Interviewer: An exposed aspartate stands out on one helix of the target, a turn beyond a patch of leucines. The protein is a response regulator from Hyphomicrobiales, possibly just one domain of it, and the binder is a 76-residue minibinder.

The target sequence is MTQSVPLLVVEDEALLLLDVQDGLEGAGYAVLGAASGREALALMDIHLDSIRALVTDIDIGSDSITGWDLAQRAREAKPHLPVIYMTGASADQWTSRGVPHSVLLHKPFASAQLITAVSQLLNSSTDIAAGPGTE

The starting binder is MSIIEVYDILLRELEDYGDKNPEEFSDDPDERTRQVYRFFKELLKDYDGLSDDEIYQLARIAGRRLRRRLRRLAAQ

The two are predicted to dock like this:
């Protein structure tokens, strides 16, 4: 428990948030869940130095805070923080708006896809360059 | 009471019950889901804010979480 540095997961659909949390916890990750952009910002203000990655829906309900905004905010404080975006829409904006070295997952995705993406990003941030946008 | 608060209550009640009655829950995922569904339906008998489909999907997720917890406790 004391060695478990959490992932921050942001998803405004409650059942999907719970499902994503369950999948990641089942794989051995500690998870902080946020059901809104405002909750995510509050958790980031408290915990940012102690999270391992941000997993965020791009469209987070009605409060105008997007996953793009959250990732940018997180990277201002932790420039190498792993970021995974989740989207139900096209990936057209990810190439220009996604933070460098992030991953995009299209909904619906299997829990194994998310777990693999998290594992690969966490390994890349410690050892090797990965993916497009890596310099 | 928000749907998130209802989910939190149901998950906590299931965990407490499962800790005290670990042999009640099947290792078979389908039977375990039905067992958890029935448990939630009893807790929710005076509450109509969740559809049967929502309760069943929550039971599936909660059942997986419970199995993992109970296996961990049995290994101690």
């Amino acid at each position: 428990m004391t060695q478990s540095v959490p992932l921050l997961v942001v998803e405004d659909e409650a059942l999907l948030l719970l499902d994503v949390q369950d999948g990641l916890e089942g794989a051995g990750y500690a998870v902080l869940g946020a059901a809104s952009g405002r909750e995510a910002l509050a958790l980031m203000d408290i915990h940012l130095d102690s999270i391992r990655a941000l997993v965020t829906d791009i469209d987070i309900g009605s409060d105008s805070i997007t996953g793009w905004d959250l990732a940018q905010r997180a990277r201002e404080a932790k420039p190498h923080l792993p970021v995974i975006y989740m989207t139900g829409a096209s990936a057209d904006q990810w190439t220009s708006r996604g933070v460098p070295h992030s991953v995009l997952l299209h909904k619906p995705f299997a829990s194994a896809q998310l777990i693999t993406a998290v594992s690969q990003l966490l390994n890349s941030s410690t050892d090797i360059a990965a993916g497009p946008g890596t310099e | 009471m928000s749907i998130i608060e209802v989910y939190d209550i149901l998950l906590r009640e299931l965990e407490d019950y499962g800790d005290k009655n670990p042999e009640e829950f099947s290792d078979d995922p389908d039977e375990r889901t039905r067992q958890v569904y029935r448990f939630f339906k009893e807790l929710l008998k005076d509450y109509d804010g969740l559809s049967d489909d929502e309760i069943y999907q929550l039971a599936r997720i909660a059942g997986r979480r419970l199995r993992r917890r109970l296996r961990r406790l049995a290994a101690q």

How do they meet?

Designer: That aspartate is the target's Asp22. The binder's third helix lies across it and the neighbouring Leu15, Leu18 and Asp19, while its first helix touches Ala14, Leu15 and Leu18. All structures here are computed, and each mutation's effect is inferred from how a prediction rates the interface, with nothing measured. Each mutant is compared with the template, the best design so far.

Interviewer: What happens with valine 6 to isoleucine in the binder?

Designer: Val6, in the first helix, has no lasting contact with the target. Predicted affinity is essentially unchanged, so the template stays. Ile6 makes no contact either, and its extra carbon seems to matter little.

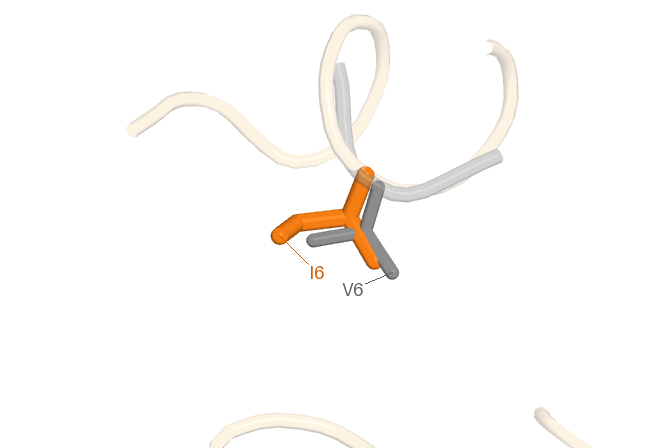
Valine 6 to isoleucine, with the old side chain gray and the new one orange; target residues, blue in close-ups, are too distant to be drawn. The close-ups each come from a single predicted structure, whose polar contacts are dashed; the text counts only contacts that most of the models share.

Interviewer: And isoleucine 61 to leucine?

Designer: Ile61, in the third helix, rests against the target's Leu15, Leu18, Asp19 and Asp22. Predicted affinity increases, and this becomes the template. Leu61 touches only Leu18 and Asp19, but the first helix shifts its contacts. The binder's Ile3 reaches Leu15, Ile4 and Tyr7 meet Leu18, Tyr7 leaves Ala14 and Leu15, and Leu11 leaves Leu18. That arrangement may cover the target's leucines better.

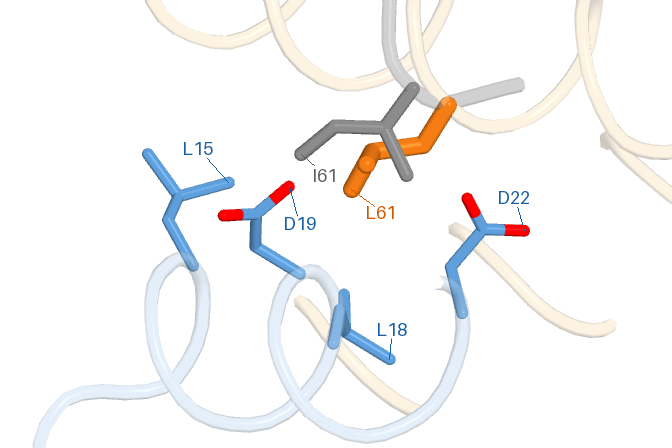
Isoleucine 61 to leucine, with target Leu15, Leu18, Asp19 and Asp22.

Interviewer: What about arginine 64 to lysine?

Designer: Arg64, in the third helix, forms salt bridges with both Asp19 and Asp22 of the target. With lysine, predicted affinity decreases, and arginine stays. Lys64 retains only the bridge to Asp22. Arginine's broad guanidinium group can span two carboxylates, which lysine's compact amine probably cannot do here.

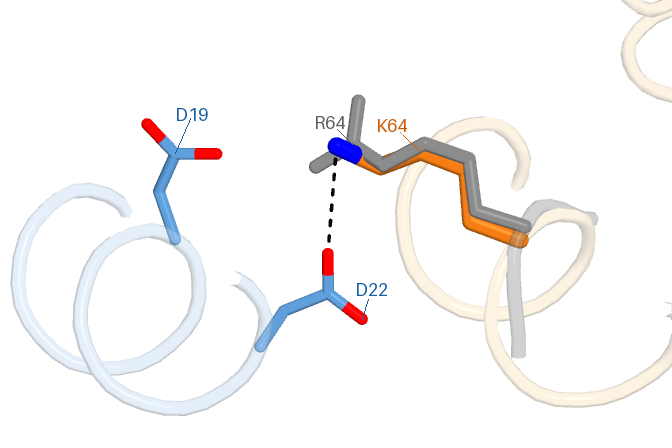
Arginine 64 to lysine, with target Asp19 and Asp22.

Interviewer: Does arginine 60 to lysine behave the same way?

Designer: Arg60, a turn earlier, only grazes the target's Asp19 in this template. Predicted affinity holds about level, and the mutation is not kept. Lys60 has no persistent contact, but there is apparently little to lose in this pose.

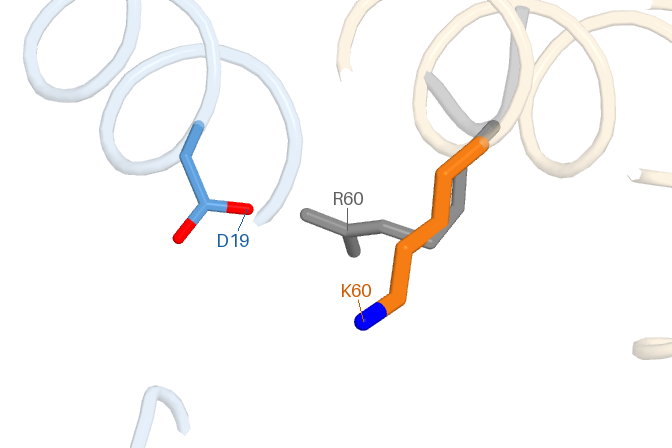
Arginine 60 to lysine, with target Asp19.

Interviewer: How does leucine 61 to valine fare?

Designer: Leu61 sits against the target's Leu18 and Asp19. Predicted affinity decreases sharply, so leucine remains. The mutant has no reliable placement on the target. Valine is one carbon smaller and may be too short to fill the space between the helices.

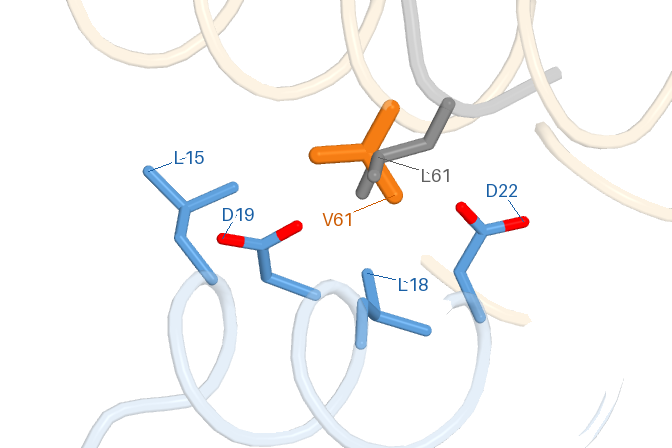
Leucine 61 to valine, with target Leu15, Leu18, Asp19 and Asp22.

Interviewer: Take arginine 60 to lysine together with leucine 61 to phenylalanine.

Designer: Arg60 brushes the target's Asp19, and Leu61 touches Leu18 and Asp19. There is a large decrease in predicted affinity, and both are dropped. The prediction cannot settle on a bound pose. Since Lys60 alone is neutral on this template, the likely cause is the phenylalanine, whose rigid ring may be too bulky.

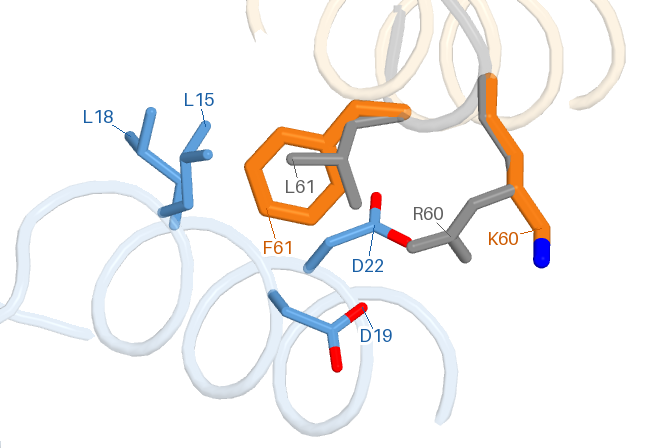
Leucine 61 to phenylalanine and arginine 60 to lysine, laid onto the template's pose, with target Leu15, Leu18, Asp19 and Asp22.

Interviewer: And lysine 20 to glycine with leucine 61 to isoleucine?

Designer: Lys20, in the binder's first helix, makes no regular target contact, while Leu61 meets Leu18 and Asp19. Predicted affinity increases greatly, and the template takes both mutations. Ile61 touches Leu18, Asp19 and Asp22, and Gly20 stays clear of the target. This mutant differs from the starting binder only at position 20, which points to the glycine, although its contacts offer no explanation. Its backbone freedom might help the binder's helices settle.

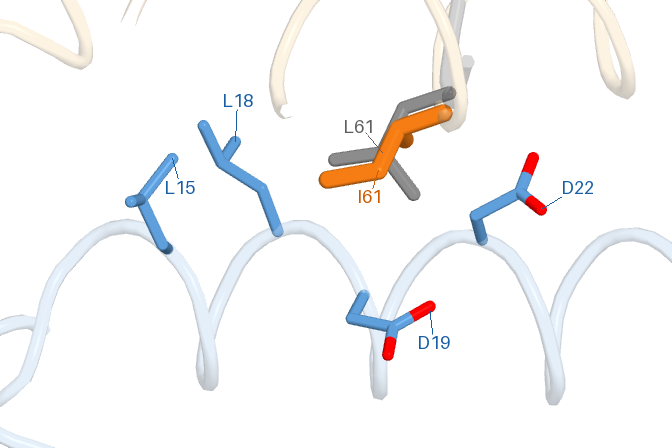
Leucine 61 to isoleucine, with target Leu15, Leu18, Asp19 and Asp22.

Interviewer: What of arginine 60 to methionine with arginine 72 to tyrosine?

Designer: In the new template, Arg60 forms a salt bridge with the target's Asp19. Arg72, further along the third helix, has no stable contact. Predicted affinity decreases steeply, and neither is kept. No dependable pose emerges. Uncharged methionine cannot make that bridge, a plausible cause, but the tyrosine may contribute too.

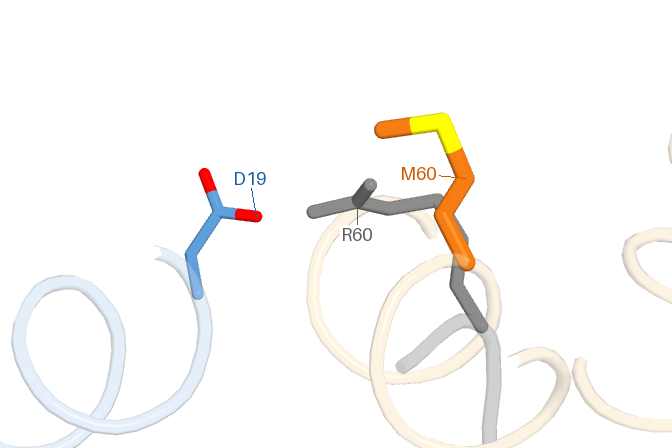
Arginine 60 to methionine, with target Asp19.

Interviewer: In the first helix, what do isoleucine 3 to tryptophan and isoleucine 4 to glutamine do together?

Designer: Ile3 leans on the target's Leu15, and Ile4 on Ala14 and Leu18. The pair brings a large decrease in predicted affinity, so both isoleucines stay. Trp3 spreads over Ala14, Leu15 and Leu18, while Gln4 loses contact. The binder's Glu54 replaces Gln57 against Leu15, Arg64 hydrogen bonds to the backbone of Asp19, and Arg65 bridges to Asp22. New contacts need not mean a better fit. The bulky ring, the polar glutamine or both may disturb the hydrophobic packing.

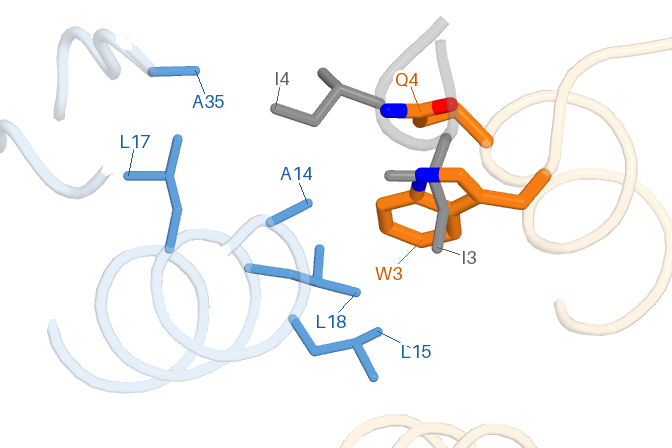
Isoleucine 3 to tryptophan and isoleucine 4 to glutamine, with target Ala14, Leu15, Leu17, Leu18 and Ala35.

Interviewer: What about arginine 60 to histidine alone?

Designer: Arg60 pairs with the target's Asp19. Predicted affinity decreases heavily, and the template stands. His60, shorter and mostly uncharged, makes no lasting contact. The first helix also returns to its starting contacts through Tyr7 and Leu11, as Ile3 leaves Leu15 and Ile4 leaves Leu18. The bridge seems to help hold this template's pose, whereas Arg60 hardly reaches Asp19 in the template that tolerates lysine.

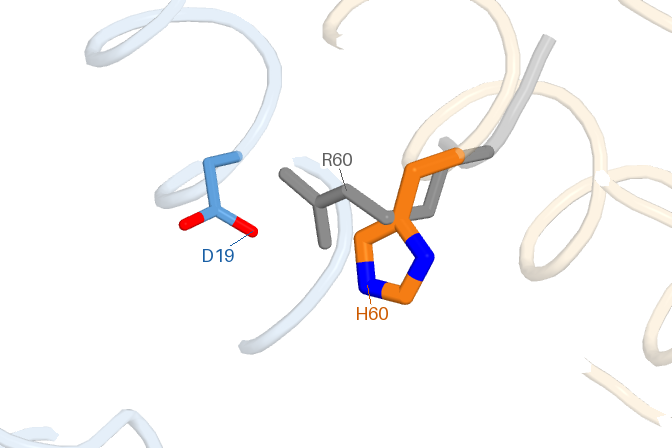
Arginine 60 to histidine, with target Asp19.

Interviewer: And arginine 68 to leucine?

Designer: Arg68, in the third helix, bridges to the target's Asp22 and lies against Gly26. A steep decrease in predicted affinity follows, so arginine stays. The mutant cannot be placed with confidence. Leucine lacks the charge for Asp22 and probably the reach for Gly26, where the absence of a side chain lets arginine lie close.

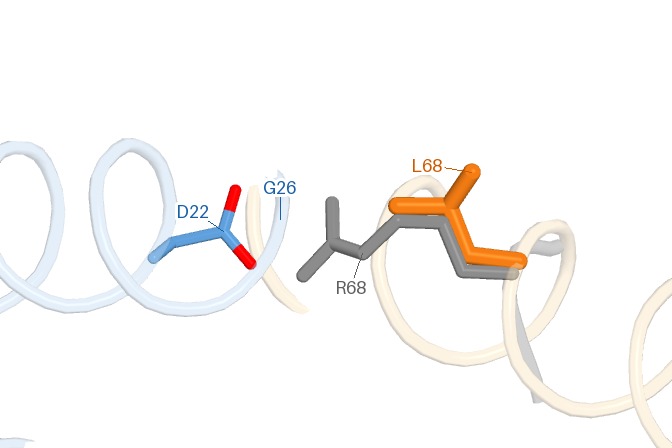
Arginine 68 to leucine, laid onto the template's pose, with target Asp22 and Gly26.

Interviewer: How about isoleucine 61 to leucine with arginine 65 to phenylalanine?

Designer: Ile61 touches the target's Leu18, Asp19 and Asp22, and Arg65, a turn along, bridges to Glu25. Predicted affinity decreases greatly, and both are discarded. Leu61 keeps the same partners, while Phe65 loses the bridge and only skims Asp22. An aromatic ring may suit this acidic edge poorly. Leucine's earlier gain comes without Gly20, however, so either mutation could be responsible.

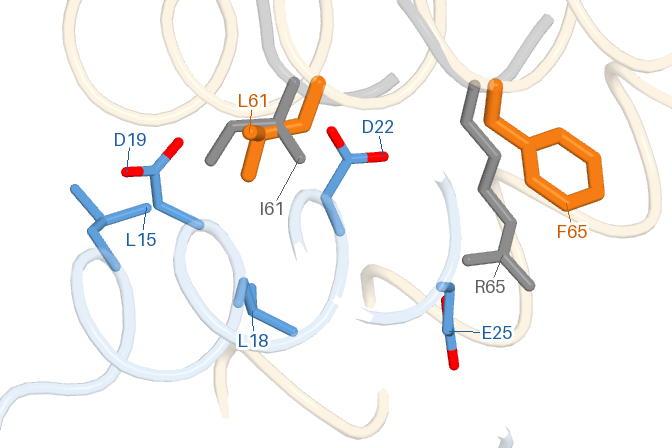
Isoleucine 61 to leucine and arginine 65 to phenylalanine, with target Leu15, Leu18, Asp19, Asp22 and Glu25.

Interviewer: Consider glutamate 54 to leucine with arginine 68 to leucine.

Designer: Glu54, early in the third helix, makes glancing contact with the target's Leu15, and Arg68 engages Asp22 and Gly26. Predicted affinity decreases sharply, leaving the template as it is. The pose is uncertain. Leu68 alone does similar damage, so we learn only that Leu54 does not rescue it.

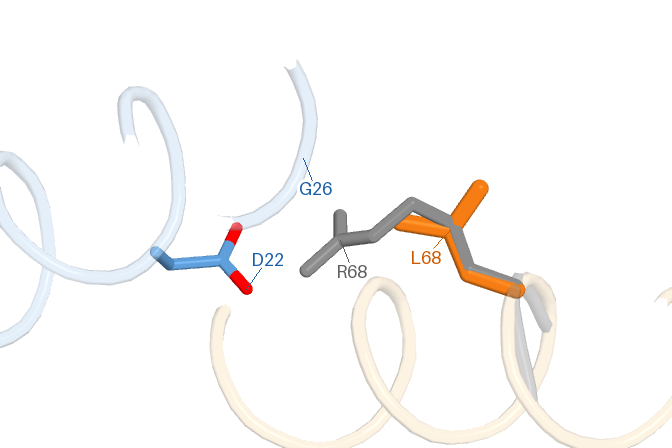
Arginine 68 to leucine, laid onto the template's pose, with target Asp22 and Gly26.

Interviewer: What does isoleucine 61 to glutamine do?

Designer: Ile61 fits against the target's Leu18, Asp19 and Asp22. The decrease in predicted affinity is large, and glutamine is set aside. There is no trustworthy pose. Burying a polar amide beside Leu18 probably costs hydrogen bonds to water without replacing them.

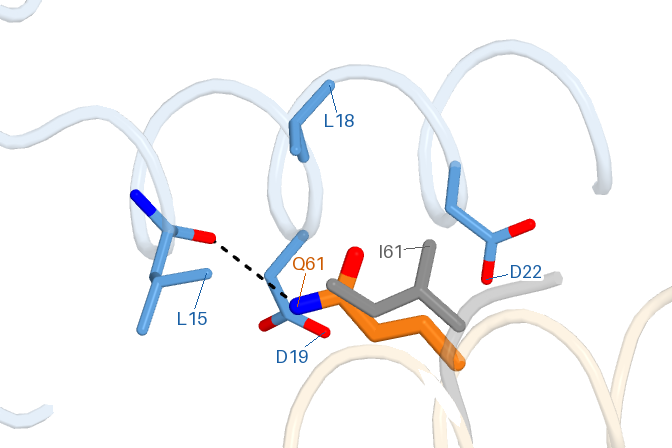
Isoleucine 61 to glutamine, with target Leu15, Leu18, Asp19 and Asp22.

Interviewer: And isoleucine 61 to methionine with arginine 64 to lysine?

Designer: Ile61 has those same three partners, and Arg64 bridges the target's Asp19 and Asp22. Together the mutations decrease predicted affinity greatly, and neither carries forward. The binder finds no convincing position. Lys64 is unfavorable on an earlier template, and flexible methionine may fit less snugly, but their shares cannot be separated.

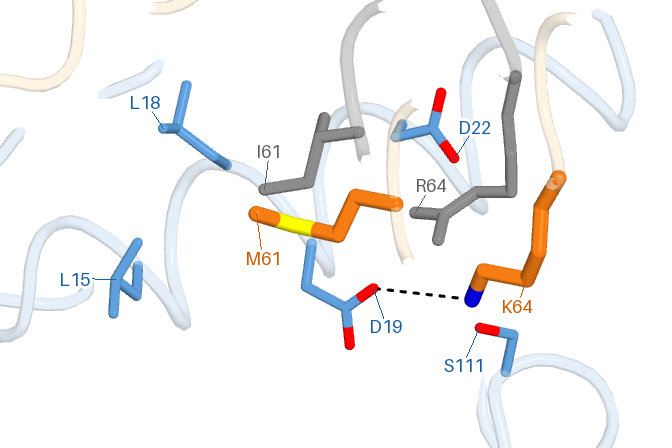
Isoleucine 61 to methionine and arginine 64 to lysine, with target Leu15, Leu18, Asp19, Asp22 and Ser111.

Interviewer: What about isoleucine 61 to valine?

Designer: Ile61 spans from the target's Leu18 to Asp19 and Asp22. Predicted affinity decreases steeply, so isoleucine remains. Val61 still touches both aspartates but misses Leu18. Valine shares isoleucine's branching near the backbone, so the missing length is the likely problem.

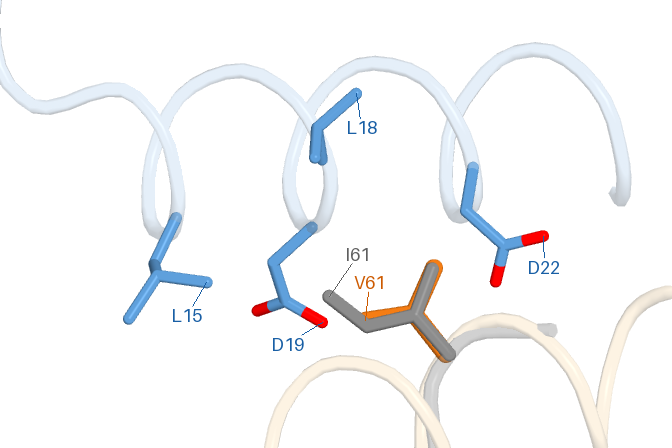
Isoleucine 61 to valine, with target Leu15, Leu18, Asp19 and Asp22.

Interviewer: And isoleucine 61 to lysine?

Designer: Ile61 lies against the target's Leu18 and both aspartates. With lysine comes a large decrease in predicted affinity, and the template is retained. No bound arrangement is well supported. Despite the acids nearby, this position seems to need hydrophobic packing, and a charge is costly to bury.

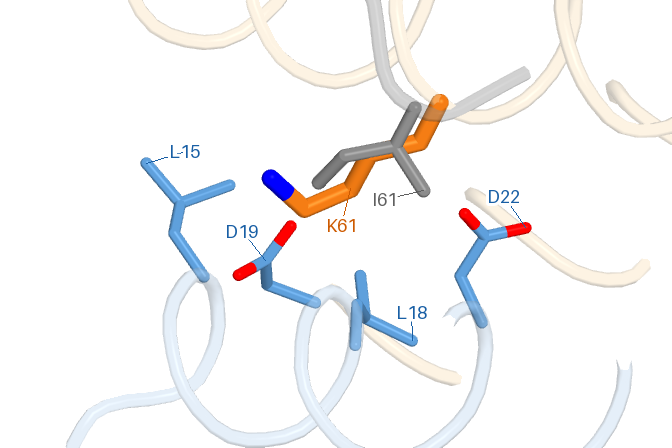
Isoleucine 61 to lysine, with target Leu15, Leu18, Asp19 and Asp22.

Interviewer: How does leucine 11 to isoleucine fare?

Designer: Leu11, in the first helix, has no sustained target contact in this template. Predicted affinity increases, making this mutant the template. Ile11 is also out of contact, and the binder's Arg65 loses its bridge to Glu25, so the contacts do not account for the gain. Packing within the binder may improve.

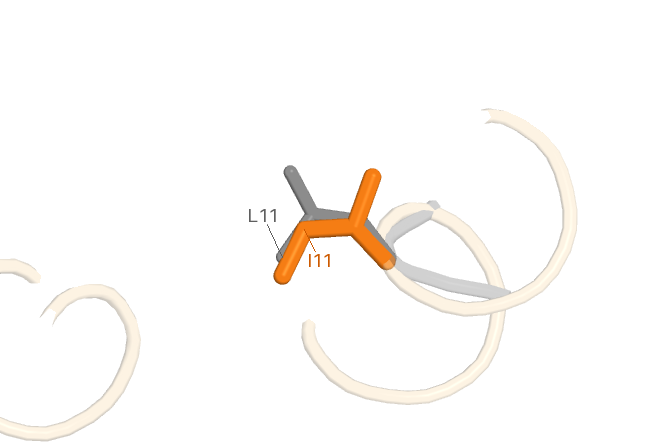
Leucine 11 to isoleucine, with no target residue close enough to be drawn.

Interviewer: What about glutamate 13 to isoleucine?

Designer: Glu13, also in the first helix, has no regular contact with the target. Predicted affinity stays about the same, and glutamate is kept. Ile13 does not engage the target either, which probably explains why losing the charge matters so little.

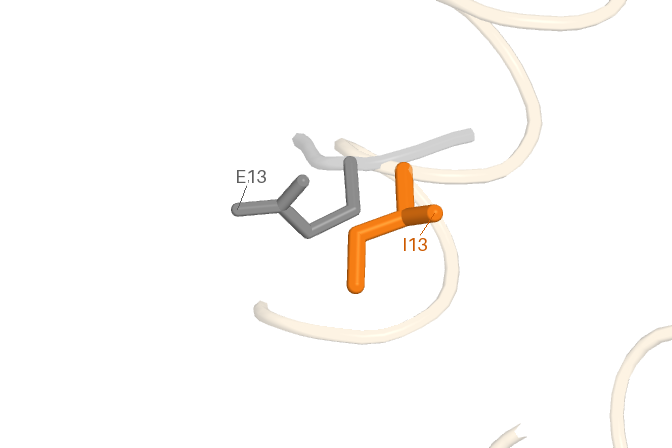
Glutamate 13 to isoleucine, with no target residue close enough to be drawn.

Interviewer: Which design is best overall?

Designer: The one carrying leucine 11 to isoleucine and lysine 20 to glycine, with Ile61 as it is at the start. Its predicted affinity is far above the starting binder's, and its modelled interface is confident, although neither changed residue makes steady contact with the target.

Its sequence is MSIIEVYDILIRELEDYGDGNPEEFSDDPDERTRQVYRFFKELLKDYDGLSDDEIYQLARIAGRRLRRRLRRLAAQ

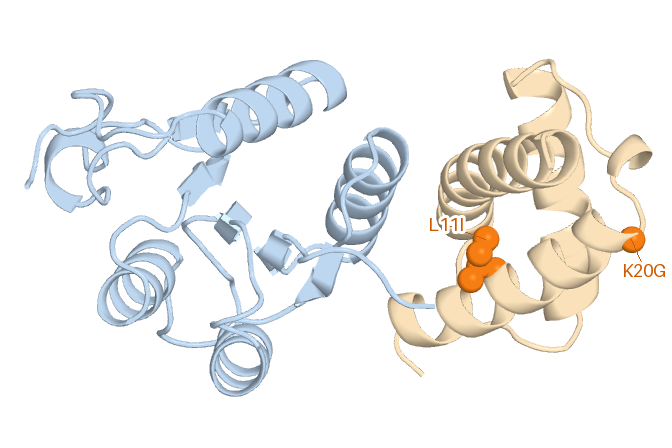
The final complex, with the target pale blue, the binder pale orange and the side chains that differ from the start as orange spheres.

Interviewer: So what does this target want from a binder?

Designer: The predictions favor hydrophobic cover for the target's Ala14, Leu15 and Leu18, supplied by the binder's Ile3, Ile4, Tyr7 and Leu58, with Gln57 also against Leu15. At position 61 they favor a medium-sized, branched hydrophobic side chain that reaches Leu18, meaning isoleucine here, or leucine in the starting background.

For the target's acids they favor long, positive side chains: Arg60 for Asp19, Arg64 for both Asp19 and Asp22, and Arg68 for Asp22 while lying over Gly26. The bridge to Glu25 appears dispensable, and Ile11 and Gly20 seem to help indirectly.

They argue against short, aromatic, polar or charged residues at 61, against pairing tryptophan at 3 with glutamine at 4, and against replacing the arginines that bridge the two aspartates, even with lysine at 64.